The target is a RidA family protein from Alphaproteobacteria. The site comprises an exposed strand near its N-terminus, the proline-rich loop that follows, a second loop and the end of a helix.

Target sequence: MPDDLIRRFNPPTVAPPVARYSHGTVHALGPGVKRLVCAGQVGIAPDGRIAEGLAAQVEQAWDNLLAVLAAENLGPEHIVKLTAFVADPSPDAVNVVREVRTRKLGQHAPSSTYLVVAGLASPALKFEVEAEAVGPA

The starting design is an 81-residue minibinder: GRPRFDYQILRDAGGRLRLNFTIRMRADTPDPEAVIREARRQFEANPYVAPHFTDEVFARALAAARARDPSGPEVRIDALV

The binder's first strand lies along the target's, with binder Tyr7 hydrogen bonding, backbone to backbone, to target Asn10. Its first helix and the following loop cover target Pro12 to Pro16 and reach target Asp47. From here on, residues are the binder's unless marked as the target's. All structures and changes in binding are computed, not measured.

Think of the first mutant, N46V/P47W, as a large downgrade to predicted binding. Asn46 hydrogen bonds to the backbone of target Pro12 and Val14, while Pro47 rests against target Asp47. The mutant cannot be placed reliably on the target. Valine has no polar group for those bonds, though the bulk of tryptophan could also be responsible.

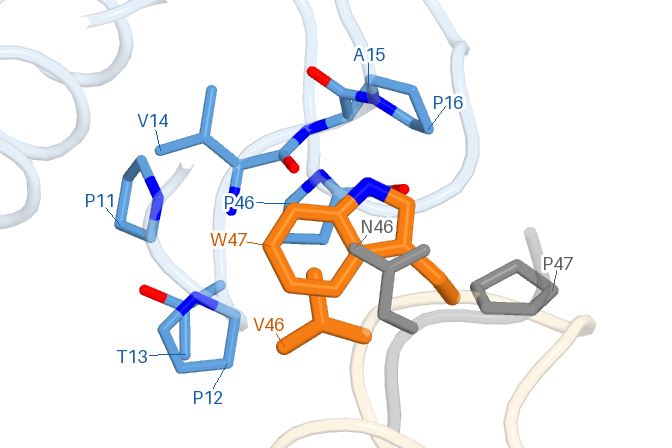
N46V/P47W laid onto the earlier pose, with old side chains gray, new ones orange, and target residues, including Pro12, Val14 and Pro46, blue. Here and below, any dashes link polar atoms that lie close in one sampled model; the text follows the consensus of the predictions, so the two can differ.

As long as R4Q/Y7P is included, the binder is expected to fall far short of the running best. Arg4 lies against target Ala71, Glu72 and Asn73, and Tyr7 against target Asn10 to Pro12. No convincing pose remains, plausibly because proline lacks the amide hydrogen used in strand pairing.

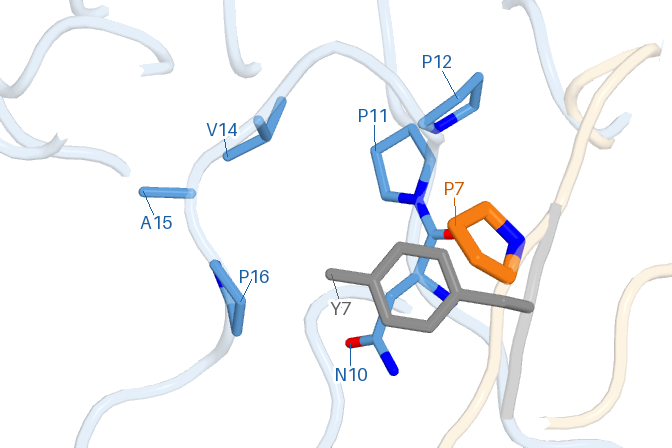
Y7P on the earlier pose, beside target Asn10, Pro11 and Pro12.

For P47Q/Y48L, the predicted verdict is a much improved binder. Gln47 still touches target Asp47 and adds a main-chain hydrogen bond with target Pro46. Tyr48 spanned target Ala15, Pro16, Asp47 and Gly48, whereas leucine settles on Pro16 alone. Elsewhere, Arg2 gains a backbone hydrogen bond to target Asn73, while Asp6 and Arg24 lose their salt bridges to target Arg7 and Glu72. Freeing a backbone amide by removing proline may be the benefit, but the substitutions are not tested separately. Both carry forward into the new running best.

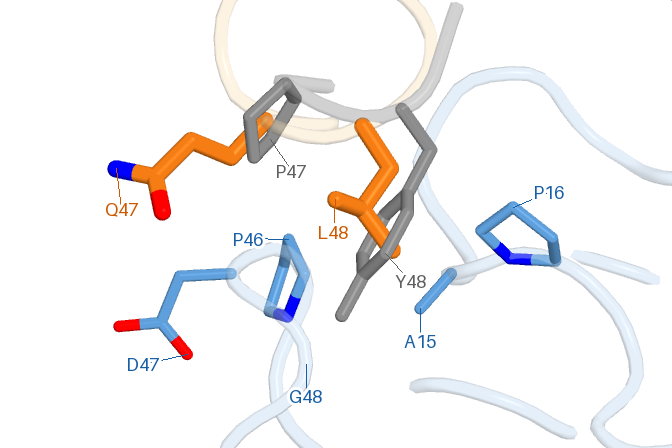
P47Q/Y48L beside target Pro16, Pro46 and Asp47.

Modelled binding after D6L/Q47P is sharply reduced. Leu6 keeps the aspartate's contact with target Phe9 and adds target Ala71, but the restored proline gives up the bond to target Pro46. Tyr7 also loses its contact with target Pro16 and its hydrogen bond to the backbone of target Val14. This fits a role for the amide at 47, although Leu6 may share the blame.

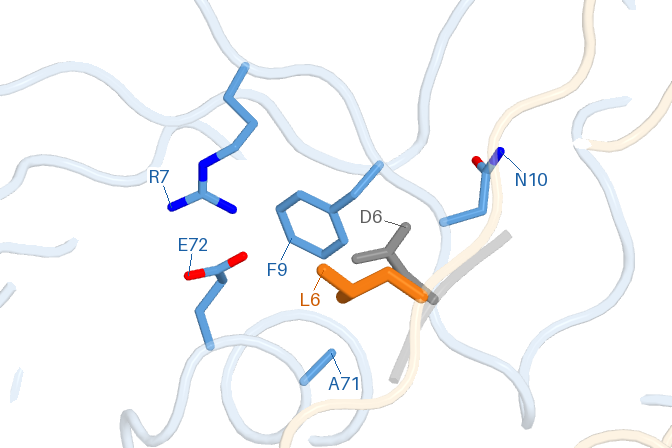
D6L among target Arg7, Phe9, Ala71 and Glu72.

Think of R4E/Y7F/F43L as a major predicted setback. In the running best, Arg4 forms a salt bridge with target Glu72 and Phe43 leans on target Pro12. The mutant reverses that charge, trims that side chain and removes the Tyr7 hydroxyl, the likely partner of target Val14. Any of these could explain why its placement is uncertain.

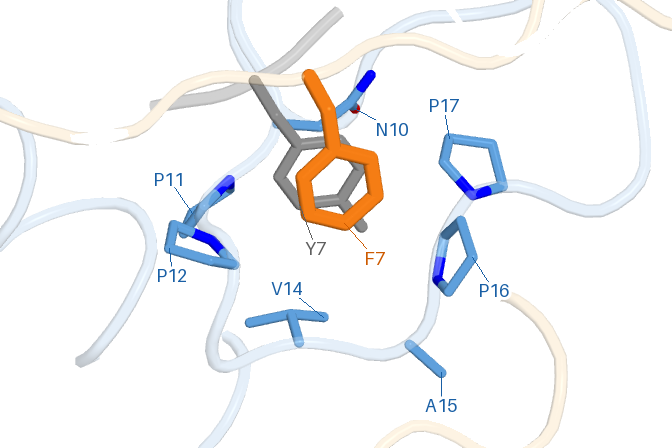
Y7F near target Pro12, Val14 and Pro16.

With Y7T/R76Y, the binder is predicted to underperform the running best badly. Arg76 only grazes target Pro2 and Asp3, so suspicion for the lost pose falls mainly on position 7. Threonine suits a strand, but is probably too short to reach across the target's prolines.

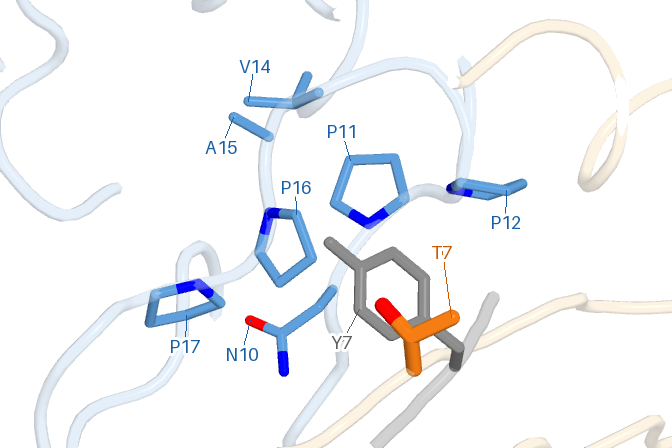
Y7T beside target Asn10, Pro12 and Pro16.

The computed verdict on D6G/Y7L/N46F is a severely impaired binder. Glycine leaves no side chain for target Phe9, and neither leucine nor phenylalanine can offer a side-chain hydrogen bond to the proline-rich loop. With no dependable pose, these losses cannot be ranked.

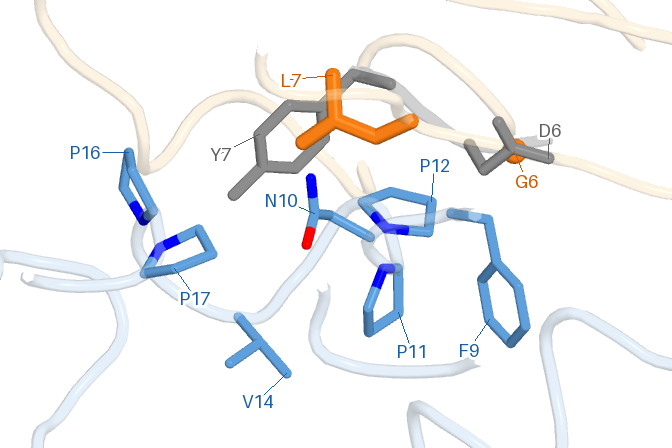
D6G/Y7L on the earlier pose, near target Phe9, Asn10 and Pro12.

Predicted binding after Q8N/R11H/R76K is improved. Gln8 hardly reached the target, whereas the shorter Asn8 hydrogen bonds to the backbone of target Arg8. His11 sits against target Arg20 without the like-charge pairing that Arg11 had, and Lys76 makes no lasting contact. An added bond and less repulsion are both reasonable explanations, and all three substitutions join the running best.

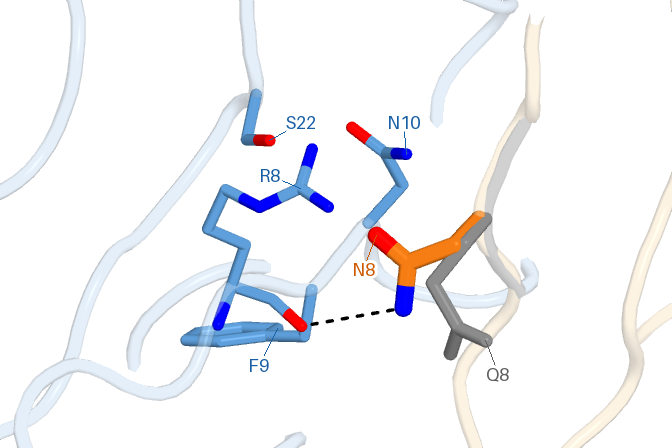
Q8N beside target Arg8, Phe9, Asn10 and Ser22.

Think of R2Y/R4W/D6N as a steep downgrade in modelled binding. The two arginines hold the end of the target helix, at Glu72 and the adjoining Asn73. Tryptophan cannot replace the salt bridge, which may be part of why no clear pose emerges.

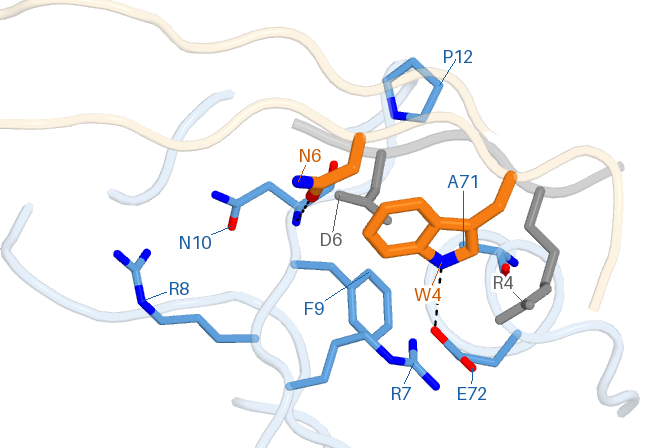
R4W/D6N near target Arg7, Phe9 and Glu72.

As long as it carries H11F/A45L/N46A, the binder is expected to trail the running best by a wide margin. His11 touches target Arg20, and Ala45 just brushes target Thr13 and Pro46. The clearest chemical loss is the Asn46 amide, but the complex is too uncertain to confirm that as the cause.

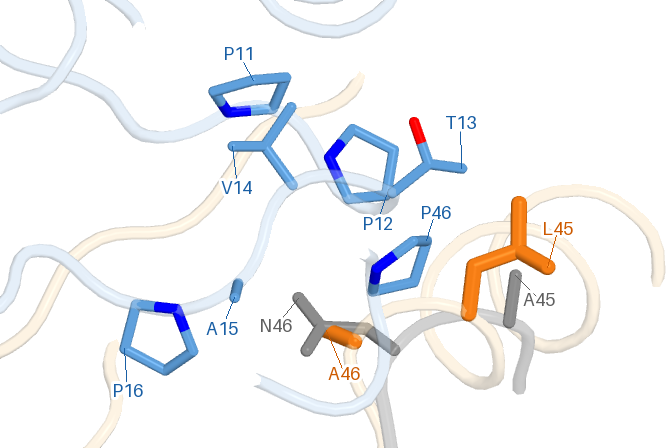
A45L/N46A on the earlier pose, by target Pro12, Thr13 and Val14.

For R2A/Q42Y, the prediction is a greatly weakened binder. Arg2 bonds to target Asn73 through backbone, which alanine could in principle preserve, and Gln42 lies on target Pro12, where a ring might seem welcome. The old contacts do not readily explain why the pose is lost.

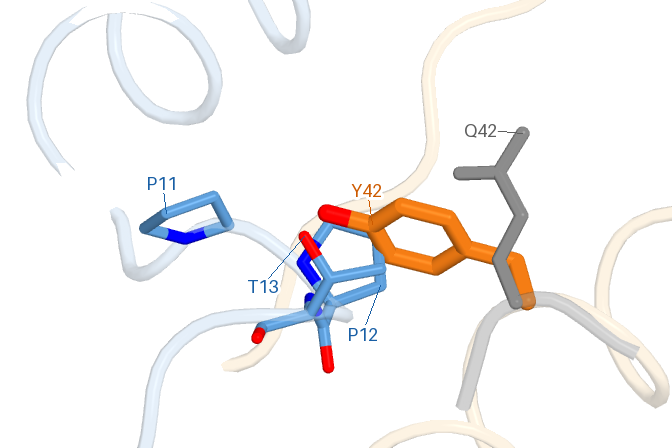
Q42Y on the earlier pose, beside target Pro11, Pro12 and Thr13.

Computed binding after D6F/Q42Y is much reduced. Phenylalanine might have stacked on target Phe9, the aspartate's neighbor, but no trustworthy complex forms. Tyr42 is shared with the previous mutant, which suggests crowding at target Pro12 without proving it.

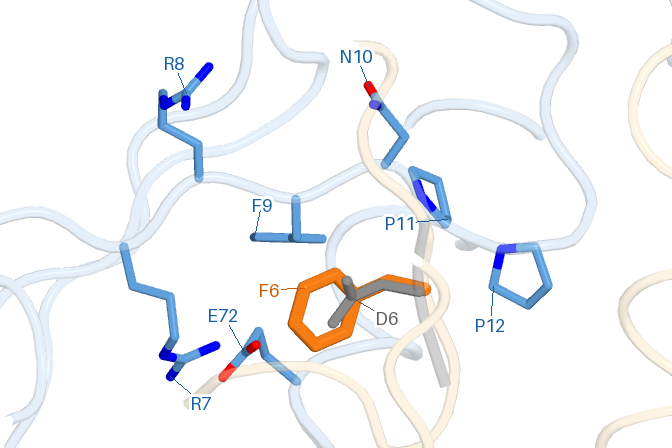
D6F on the earlier pose, near target Arg7, Phe9 and Glu72.

Think of Y7R/R24Q as a large predicted loss. Gln24 removes a positive charge near target Arg7, which ought to be helpful, yet the binder finds no settled position. A flexible, charged arginine is probably a poor substitute for the Tyr7 ring against the target's prolines.

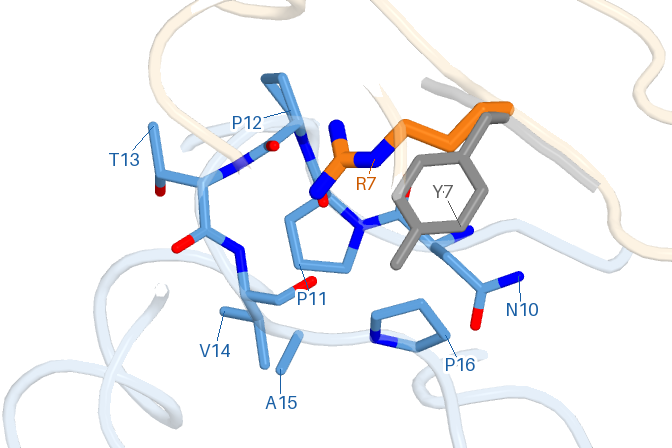
Y7R on the earlier pose, along target Asn10 to Pro16.

With D6E/S71G included, the binder is predicted to do far worse than the running best. Glu6 keeps the contact with target Phe9, stays near the like charge of target Glu72 and gains a salt bridge to target Arg7, while Phe5 picks up target Pro12. Position 71 has no steady contact before or after. These contacts do not explain the drop, and an added salt bridge is evidently no guarantee.

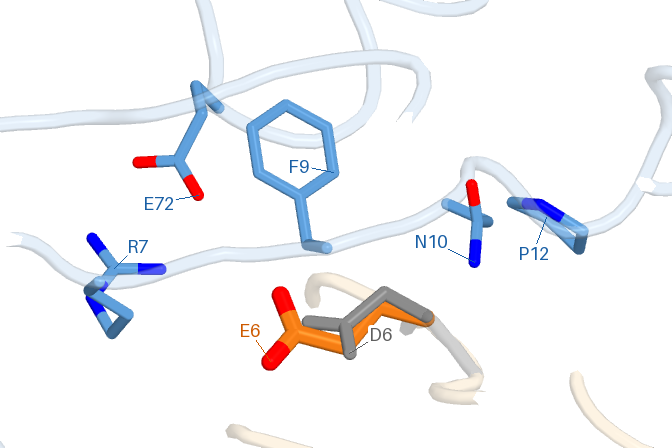
D6E among target Arg7, Phe9 and Glu72.

The modelled verdict on L48I/V49G is a heavily impaired binder. Leu48 and Val49 both press against target Pro16, and without them the pose is unreliable. Isoleucine branches closer to the backbone and glycine has no side chain, so the pair may dismantle this hydrophobic patch and loosen the loop.

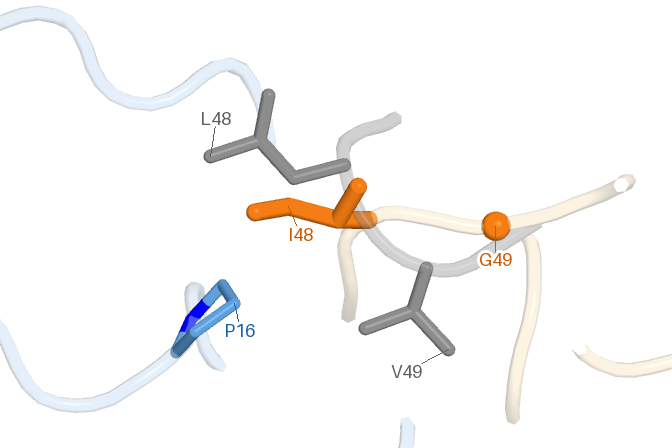
L48I/V49G on the earlier pose, next to target Pro16.

Binding after D6F/N8P/N46D is predicted to fall steeply. Asn8 and Asn46 both hydrogen bond to target backbone, and neither proline nor a charged aspartate has a side-chain donor. Proline may also distort the strand near target Phe9, though there is no credible pose to inspect.

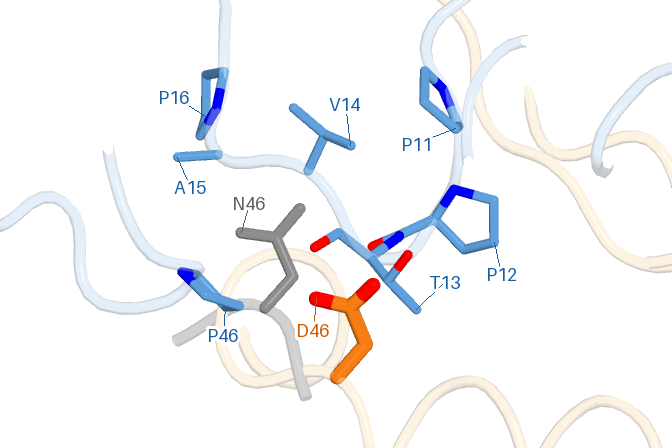
N46D on the earlier pose, near target Pro12 and Val14.

Think of R4F/N46D/L48E as a severe downgrade to expected binding. It removes the salt bridge to target Glu72 and brings two carboxylates toward the proline-rich loop. The mutant's placement is unresolved, perhaps because carbonyls and proline rings offer those charges little compensation.

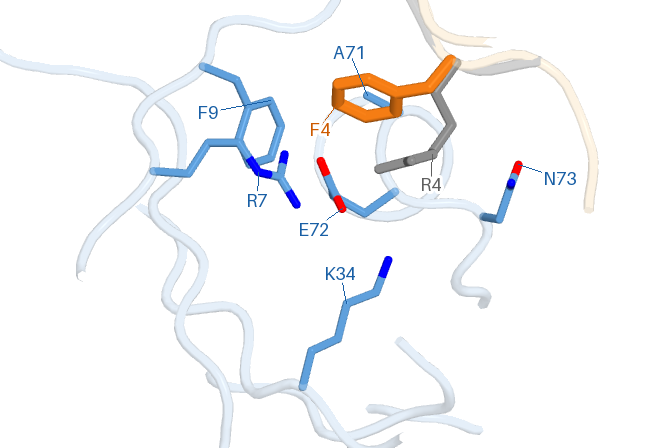
R4F on the earlier pose, beside target Ala71, Glu72 and Asn73.

As long as R2M/D6F/F43L is present, the binder is predicted to lag far behind the running best. The original residues meet target Asn73, Phe9 and Pro12, respectively. Three parts of the interface change at once and no firm pose survives, so the cause stays open.

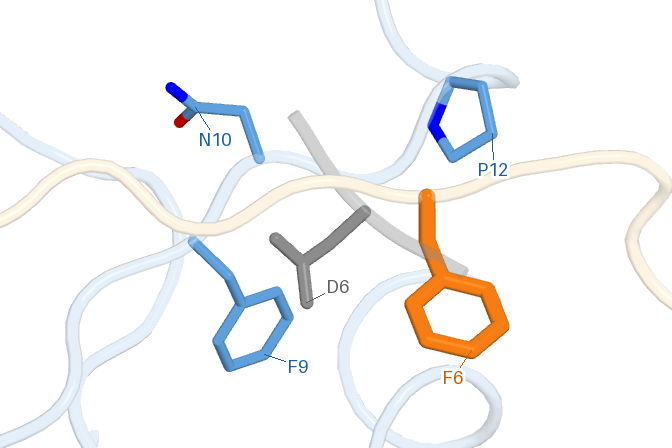
D6F with target Phe9, Asn10 and Pro12.

For A45G/N46D, the predicted verdict is a much poorer binder. It adopts a different pose, with Asp46 hydrogen bonding to target Ser122 and touching target Pro123, which Gly45 only skims. Losing the asparagine's bonds to target Pro12 and Val14 may release the original pose, and glycine may also fray the helix end.

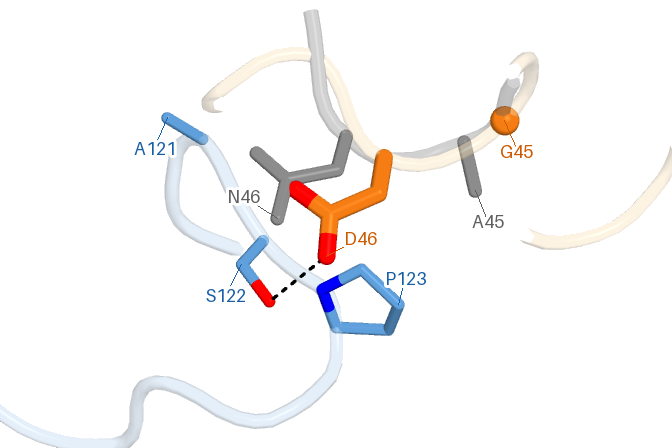
A45G/N46D with the old binder laid onto the new pose, near target Ala121, Ser122 and Pro123.

The best design overall combines P47Q/Y48L with Q8N/R11H/R76K. Its modelled interface is confident, and it is predicted to bind far better than the start.

Final sequence: GRPRFDYNILHDAGGRLRLNFTIRMRADTPDPEAVIREARRQFEANQLVAPHFTDEVFARALAAARARDPSGPEVKIDALV

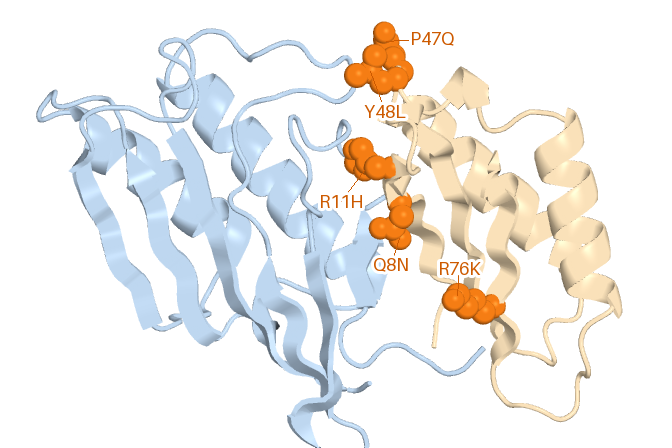
The final complex, with the target pale blue, the binder pale orange and side chains that differ from the start as orange spheres.

The predictions favor a binder that hydrogen bonds to this target's exposed backbone and covers its prolines, although every mutant changes several residues, so single-position preferences are inferences. At the center, they favor Tyr7, pairing with target Asn10 and offering both a ring and a hydroxyl, and Asn46, a neutral amide for the backbone of target Pro12 and Val14. Gln42 and Phe43 cover target Pro12, the aliphatic Leu48 and Val49 cover target Pro16, and Gln47 supplies a free backbone amide for target Pro46.

Along the binder's N-terminal stretch, they favor arginines at 2 and 4 by target Asn73 and Glu72, aspartate at 6 against target Phe9, a short amide at 8 for the backbone of target Arg8, and a largely neutral histidine at 11 beside target Arg20. They argue against proline where the backbone pairs, acids facing the proline-rich loop, new aromatic bulk at 4, 6 or 42, and every replacement tried for Asp6, Tyr7 or Asn46.